The target is an archaeal Archease domain-containing protein.

Target sequence: MVKFPPGGRARGPGGRFRGPEAEPQVQPLIAQLKQDREDSRAEVNECVDQVITELTSKISERIISKNRLMQLTHSEPLSFPTTASLNGIIIDCQLFLTGIDQWAENNGIRVVVEEVAFNDLREKYWINAKLSLKHSNSHPRCSTQNRVFEISFHWGDE

Starting minibinder: PSADDLMNAILLAFLDIVRGLVRASGNKDFERKFKDIMDEVNEGDKSKSLDLFFEADDLYQEVMAS

The two are predicted to dock like this:
């Protein structure tokens, strides 16, 4: 196992140390603050991984059911807030899409991801655009900040 | 915070979309199904968020097919 020297952003144990000028009074607190942030990020990563595992387990059940019906494709809508926060850490929806894609690749399933604009959904199923504009420029519960993805799974590529 | 909290946040974001579609449909059966989902959400058991998400997905698919 090779230990790399810290590059510009000191990421080794204890971080980059620049000398003893204020070492005793600064190091214990700063090291604790860094460890707490690392622990929080690790906890968030574990939560993201668990959600991906639970989502893909359920998707797998649906794929198996579709295969029993002699189908070779399955589609799921998936909606995310534009940003989500857990332990103060911003979670990008790309983490979930990447995780689902990796799971599918590991299982020999081809994934196609297509983002569906929220306005396109409103056009298809009619929402009174005049009424929506009249009552909300930034309605919190009907925010255009949510992103919708149509995720298609294919396992019959011949 | 936990994986259930995160899954619940995903569920709530999806339910905002489904609510709008169900209201636009004017279909009373869809409105009743959506209310039943929301009643379970409001009970506050976040361990059910995954199952509720896929119930909401089934309703979404019904609305889109109508």
């Amino acid at each position: 196992m090779v230990k790399f020297p810290p590059g510009g952003r000191a990421r080794g144990p204890g971080g980059r140390f620049r000398g003893p000028e204020a070492e005793p009074q600064v190091q214990p607190l700063i090291a604790q603050l860094k460890q707490d942030r690392e622990d929080s990020r690790a906890e968030v990563n574990e939560c993201v991984d668990q959600v991906i595992t639970e989502l893909t387990s359920k998707i797998s059940e649906r794929i198996i059911s579709k295969n029993r019906l002699m189908q070779l494709t399955h589609s799921e809508p998936l909606s995310f807030p534009t940003t989500a926060s857990l332990n103060g850490i911003i979670i990008d929806c790309q983490l979930f899409l990447t995780g689902i894609d990796q799971w599918a690749e590991n299982n020999g399933i081809r994934v196609v991801v297509e983002e569906v604009a929220f306005n396109d959904l409103r056009e298809k199923y009619w929402i009174n655009a005049k009424l929506s504009l009249k009552h909300s420029n930034s309605h919190p519960r009907c925010s255009t900040q949510n992103r919708v993805f149509e995720i298609s799974f294919h396992w019959g590529d011949e | 915070p936990s994986a259930d909290d995160l899954m619940n946040a995903i569920l709530l974001a999806f339910l905002d979309i489904v609510r709008g579609l169900v209201r636009a449909s004017g279909n009373k059966d869809f409105e009743r199904k959506f209310k039943d989902i929301m009643d379970e959400v409001n009970e506050g058991d976040k361990s059910k968020s995954l199952d509720l998400f896929f119930e909401a997905d089934d309703l979404y698919q019904e609305v889109m097919a109508s």

All structures and changes in binding described here are computed predictions, not measurements.

What does p.Asp58Met, in the binder's third helix, do to the interface?

Result: Predicted binding is weaker. Asp58 forms a salt bridge with the target's Arg62, which neutral methionine only grazes. The lost charge pair is the likely cost, and the starting design remains the reference.

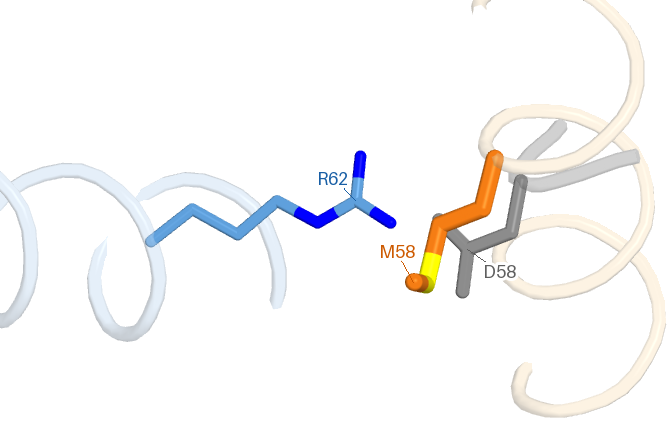
The p.Asp58Met swap beside target Arg62, with the old side chain gray, the new one orange and target residues blue. Here and below, any dashes link polar atoms that lie close in one sampled model; the text counts only contacts that most of the models share.

How does the double mutant p.Leu50Lys + p.Asp57Arg fare?

Result: The modelled interface deteriorates sharply. In the reference, Leu50 rests against target Glu54 and Leu55, while Asp57 pairs with target Arg62 but lies near the like-charged Glu76. The mutant cannot be placed reliably, so its contacts are unknown. Arginine could repel Arg62, but neither swap can be singled out.

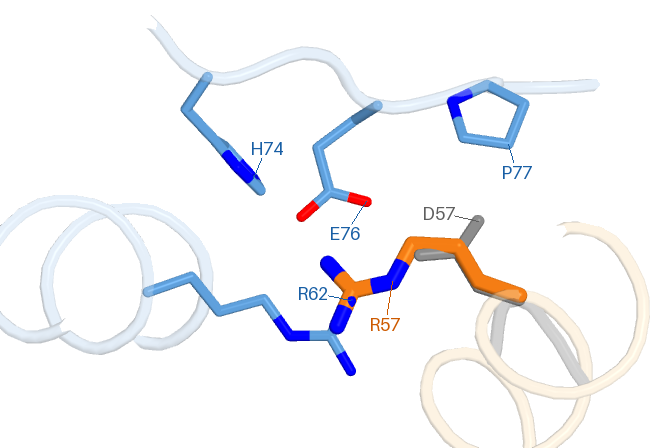
The p.Asp57Arg swap, overlaid on the earlier pose, with target Arg62, His74, Glu76 and Pro77.

What comes of adding a hydroxyl in the third helix with p.Phe54Tyr?

Result: The swap is predicted to stabilize the complex. Tyrosine keeps phenylalanine's packing against target Leu55, Lys58 and Arg62 and adds a hydrogen bond to Glu76, a plausible source of the gain. Binder Leu50 and Asp51 also engage target Lys58, the latter through a salt bridge. This mutant becomes the reference.

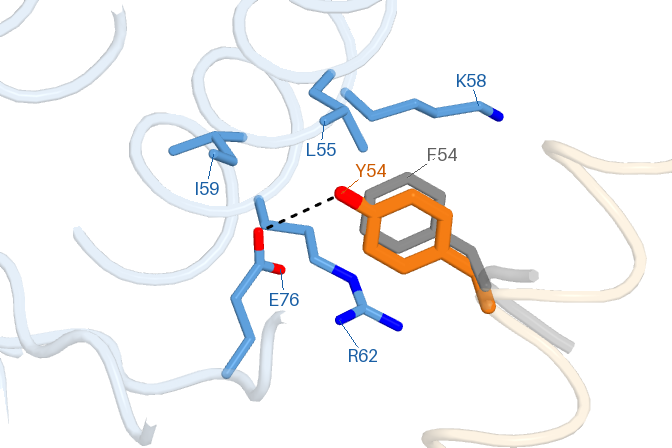
The p.Phe54Tyr swap among target Leu55, Lys58, Ile59, Arg62 and Glu76.

What happens when a nearby side chain is shortened by p.Leu50Val?

Result: The modelled interface deteriorates. Valine touches target Glu54 and Lys58 just as leucine does, but the binder shifts position. The contacts alone do not explain the loss, and Leu50 stays.

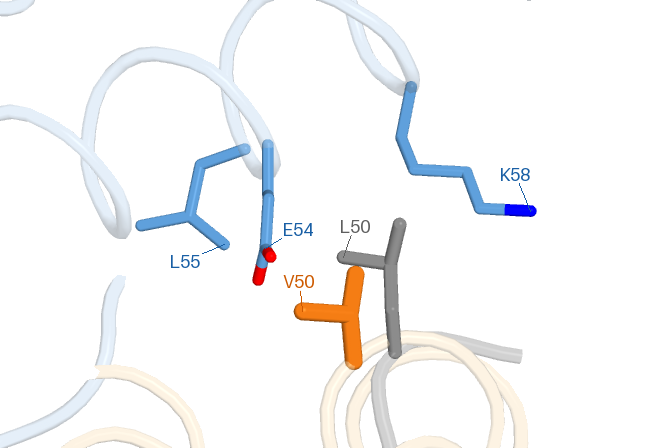
The p.Leu50Val swap with target Glu54, Leu55 and Lys58.

How does the larger ring of p.Tyr54Trp compare?

Result: Predicted binding weakens. Tryptophan meets the same target residues, but the hydrogen bond to Glu76 disappears, as does binder Asp51's salt bridge to target Lys58. Tyrosine outdoes both other rings tried here, which suggests that its hydroxyl matters more than ring size.

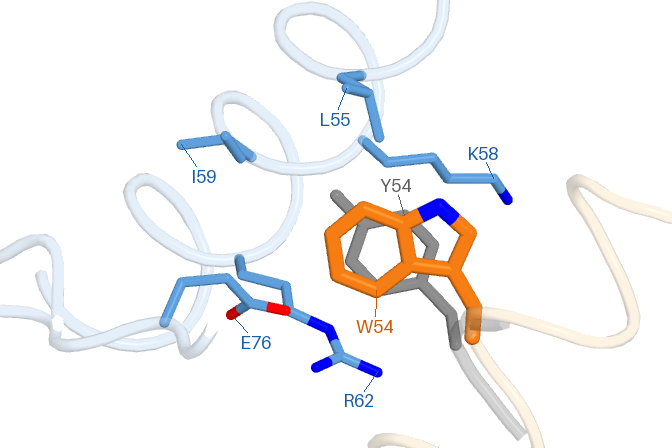
The p.Tyr54Trp swap among target Leu55, Lys58, Ile59, Arg62 and Glu76.

In the binder's first helix, what is the effect of p.Ile10Ser?

Result: It is predicted to destabilize the complex greatly. Ile10 lies against target Phe96. Serine hydrogen-bonds to the backbone of target Ser79 but leaves Phe96 behind, and a small polar group is probably a poor substitute for that hydrophobic contact.

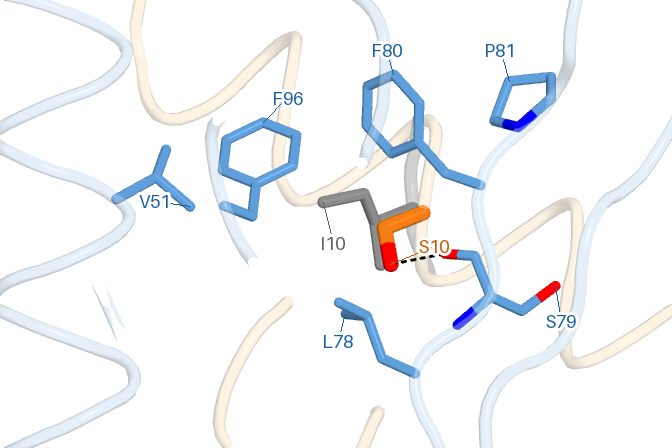
The p.Ile10Ser swap with target Val51, Leu78, Ser79, Phe80, Pro81 and Phe96.

Farther along that helix, what follows from p.Leu21Ala?

Result: Predicted binding is much weaker. Leu21 leans on target Phe118, whereas alanine makes no lasting contact with the target. Binder Ala13 also loses a backbone hydrogen bond to target Asn146. Leucine's nonpolar reach appears to matter here.

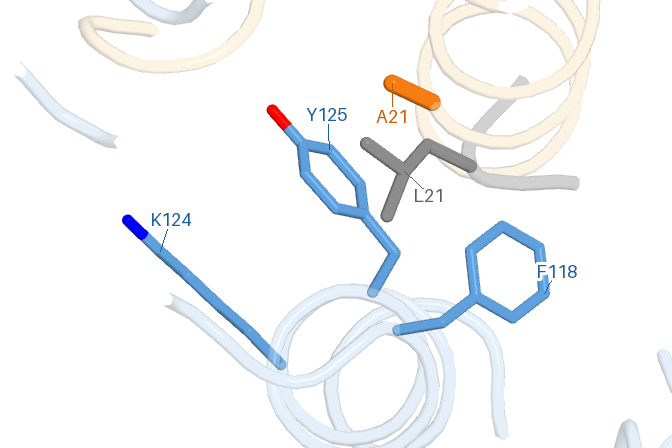
The p.Leu21Ala swap near target Phe118, Lys124 and Tyr125.

What does a negative charge near the end of the third helix, p.Met64Glu, bring?

Result: The modelled interface deteriorates. Met64 only brushes target Lys124, and glutamate forms a salt bridge with it, so the contacts do not account for the loss. Such a pair may not repay the cost of shedding water.

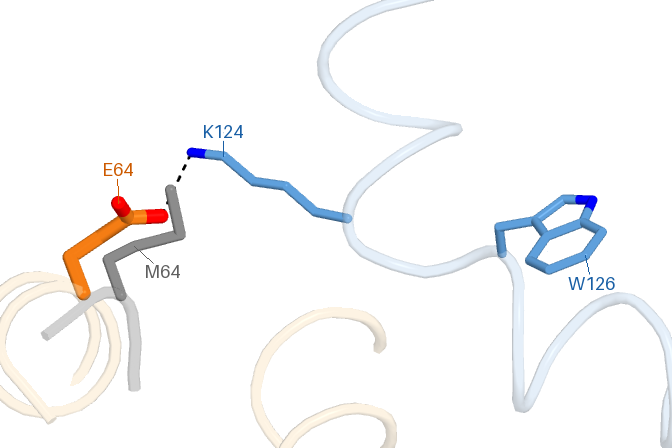
The p.Met64Glu swap with target Lys124 and Trp126.

How does the start of the first helix respond to p.Ala3Gln?

Result: Predicted binding falls steeply. Ala3 sits against target Gln50, and glutamine touches Cys47 as well. Meanwhile, binder Tyr54 loses its packing and hydrogen bond with target Glu76. The longer side chain may disturb how the whole binder sits.

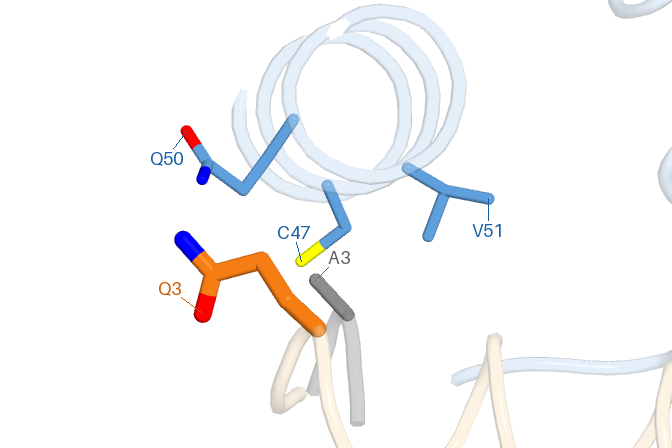
The p.Ala3Gln swap with target Cys47, Gln50 and Val51.

One turn along, what does p.Met7Gln change?

Result: The complex is predicted to be far less stable. Met7 spans target Val51 and Leu55. Glutamine keeps Val51 and hydrogen-bonds to target Glu54, but gives up Leu55. The new bond apparently cannot replace that nonpolar packing.

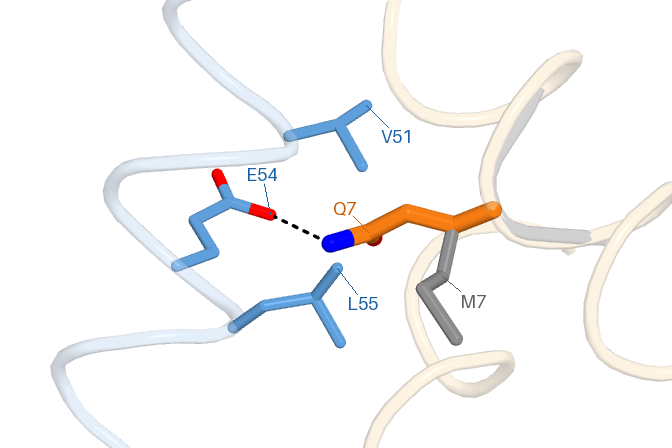
The p.Met7Gln swap with target Val51, Glu54 and Leu55.

What does a hydroxyl do in the first helix, with p.Phe14Tyr?

Result: The modelled interface deteriorates markedly. Both rings lie against target Pro77 and Ser79, but the backbone hydrogen bond to Ser79 now involves binder Ala13 instead of residue 14. The binder shifts, and its Tyr54 no longer bonds to target Glu76. The new hydroxyl finds no partner on the target.

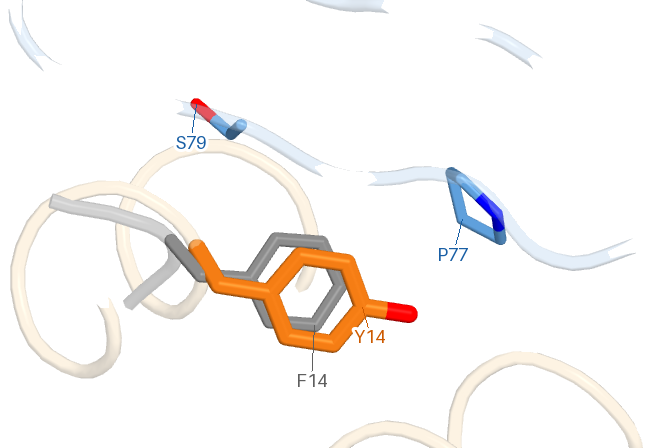
The p.Phe14Tyr swap against target Pro77 and Ser79.

What happens with p.Leu50Val + p.Phe53Tyr together in the third helix?

Result: Predicted binding is stronger. Val50 keeps leucine's contacts with target Glu54 and Lys58. Phe53 only skims target Pro77, Leu78 and Ser79, whereas Tyr53 hydrogen-bonds to the backbone of Pro77 and Ser79, in a target strand. Binder Asp57 also no longer lies close to target Glu76. Since p.Leu50Val alone is unfavorable on the same reference, Tyr53 probably drives the gain. Both swaps enter the new reference.

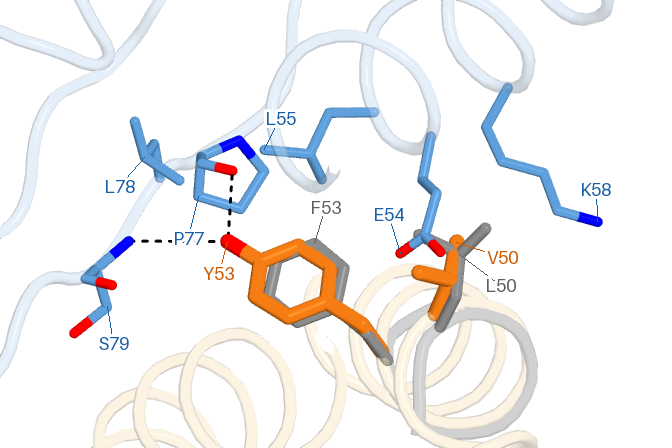
The p.Leu50Val + p.Phe53Tyr swaps with target Glu54, Leu55, Lys58, Pro77, Leu78 and Ser79.

Late in the first helix, what is the effect of p.Ala24Lys?

Result: The modelled interface improves. Ala24 hardly reaches target Tyr125 and Trp126, while lysine lies along Leu121 and Arg122. Binder Leu21 and Tyr60 also gain packing against target Phe118. With no salt bridge formed, lysine's long hydrocarbon stem seems more relevant than its charge. This mutant is now the reference.

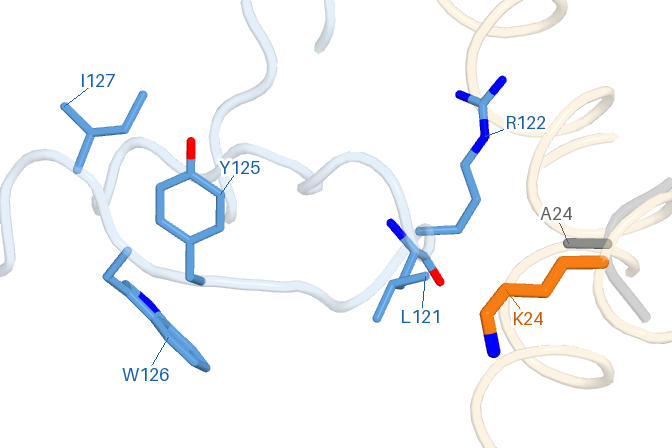
The p.Ala24Lys swap with target Leu121, Arg122, Tyr125, Trp126 and Ile127.

How does redistributing bulk along that helix with p.Ile10Trp + p.Ile17Val turn out?

Result: The pair is predicted to destabilize the complex severely. Trp10 adds target Val51, Leu55, Leu78 and Phe80 to isoleucine's contact with Phe96. Val17 keeps target Val148 but loses Phe118. Crowding at position 10, lost packing at 17, or both could be responsible.

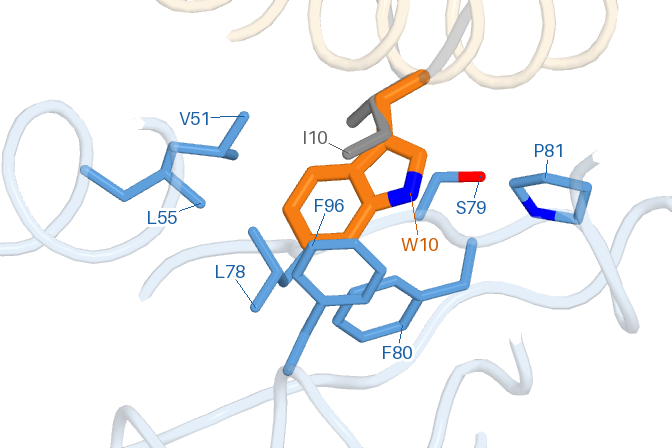
The p.Ile10Trp swap among target Val51, Leu55, Leu78, Ser79, Phe80, Pro81 and Phe96.

How does p.Phe14Tyr behave on the current reference?

Result: Predicted binding is again weaker, though by less than before. The ring still meets target Pro77 and Ser79, while binder Asp57 loses contact with Pro77. In both settings, the hydroxyl gains no bond to the target.

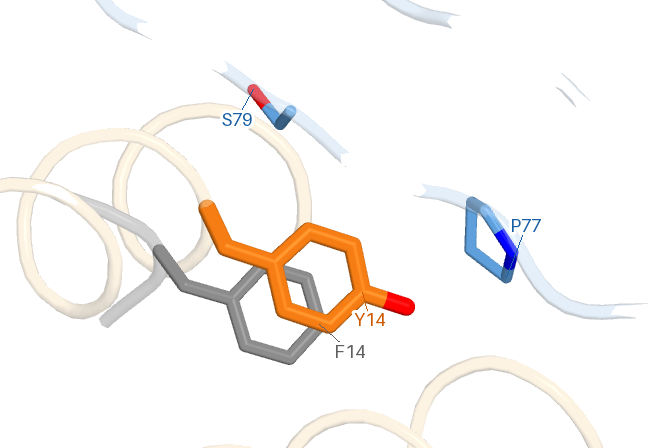
The p.Phe14Tyr swap beside target Pro77 and Ser79.

What about a short, branched side chain in the first helix, p.Met7Val?

Result: The modelled interface deteriorates badly. Valine touches target Val51 but not Leu55, and new packing between binder Ile10 and target Phe80 does not compensate. Being hydrophobic seems insufficient without methionine's reach.

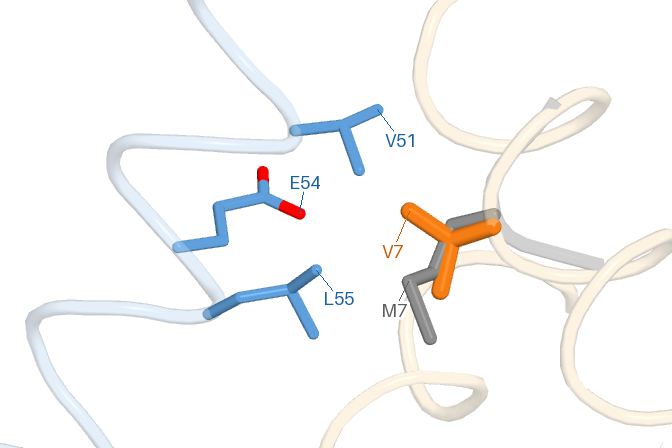
The p.Met7Val swap with target Val51, Glu54 and Leu55.

And how does p.Met7Gln fare on this reference?

Result: Predicted binding is once more far weaker. Glutamine again trades target Leu55 for a hydrogen bond to Glu54, and the loss comes even though binder Asp4 is no longer near that like-charged residue. Every swap at position 7 forfeits Leu55, pointing to that contact as the common cause.

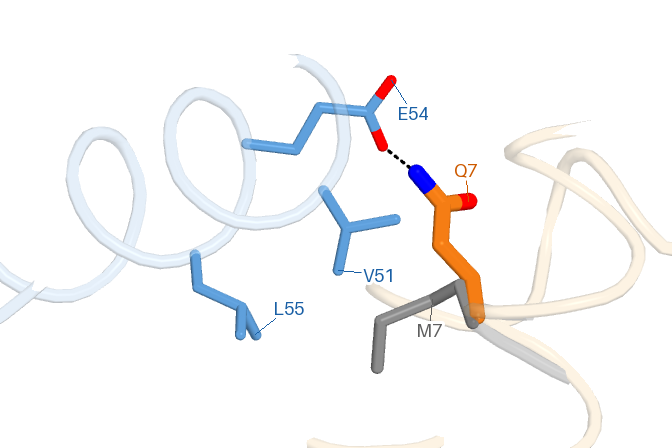
The p.Met7Gln swap near target Val51, Glu54 and Leu55.

The best design overall carries p.Ala24Lys + p.Leu50Val + p.Phe53Tyr + p.Phe54Tyr. Its interface is modelled with confidence, and its predicted binding is much stronger than that of the starting design.

Final sequence: PSADDLMNAILLAFLDIVRGLVRKSGNKDFERKFKDIMDEVNEGDKSKSVDLYYEADDLYQEVMAS

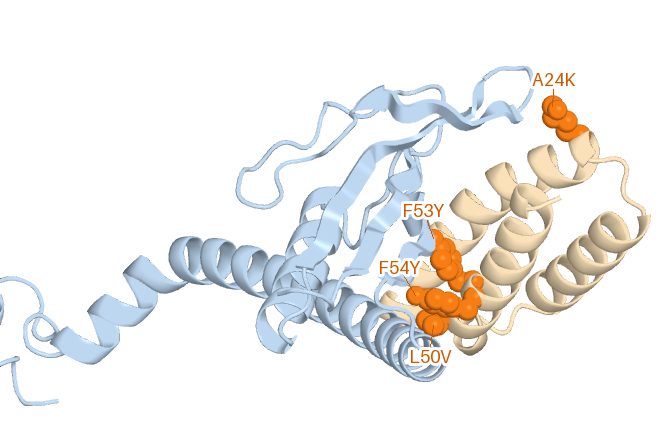
The final complex, with the target pale blue, the binder pale orange and side chains that differ from the start as orange spheres.

What, then, does this target want from a binder? Along the binder's first helix, the predictions favor well-fitted nonpolar side chains: Met7 reaching target Val51 and Leu55, Ile10 on Phe96, Phe14 on Pro77 and Ser79, and Leu21 on Phe118. They also favor a small residue at position 3 and a long one, such as lysine, at 24. On the third helix, they favor tyrosines whose hydroxyls have partners, Tyr53 with the target backbone at Pro77 and Ser79 and Tyr54 with Glu76, along with an acidic residue at 58 facing target Arg62. Binder Asp51 and Asp57 also form modelled salt bridges, with target Lys58 and Arg62, though neither is tested alone.

The predictions argue against shortening the first helix's hydrophobic anchors or making them polar, against a hydroxyl at position 14, and against assuming that extra bulk or a new salt bridge will help.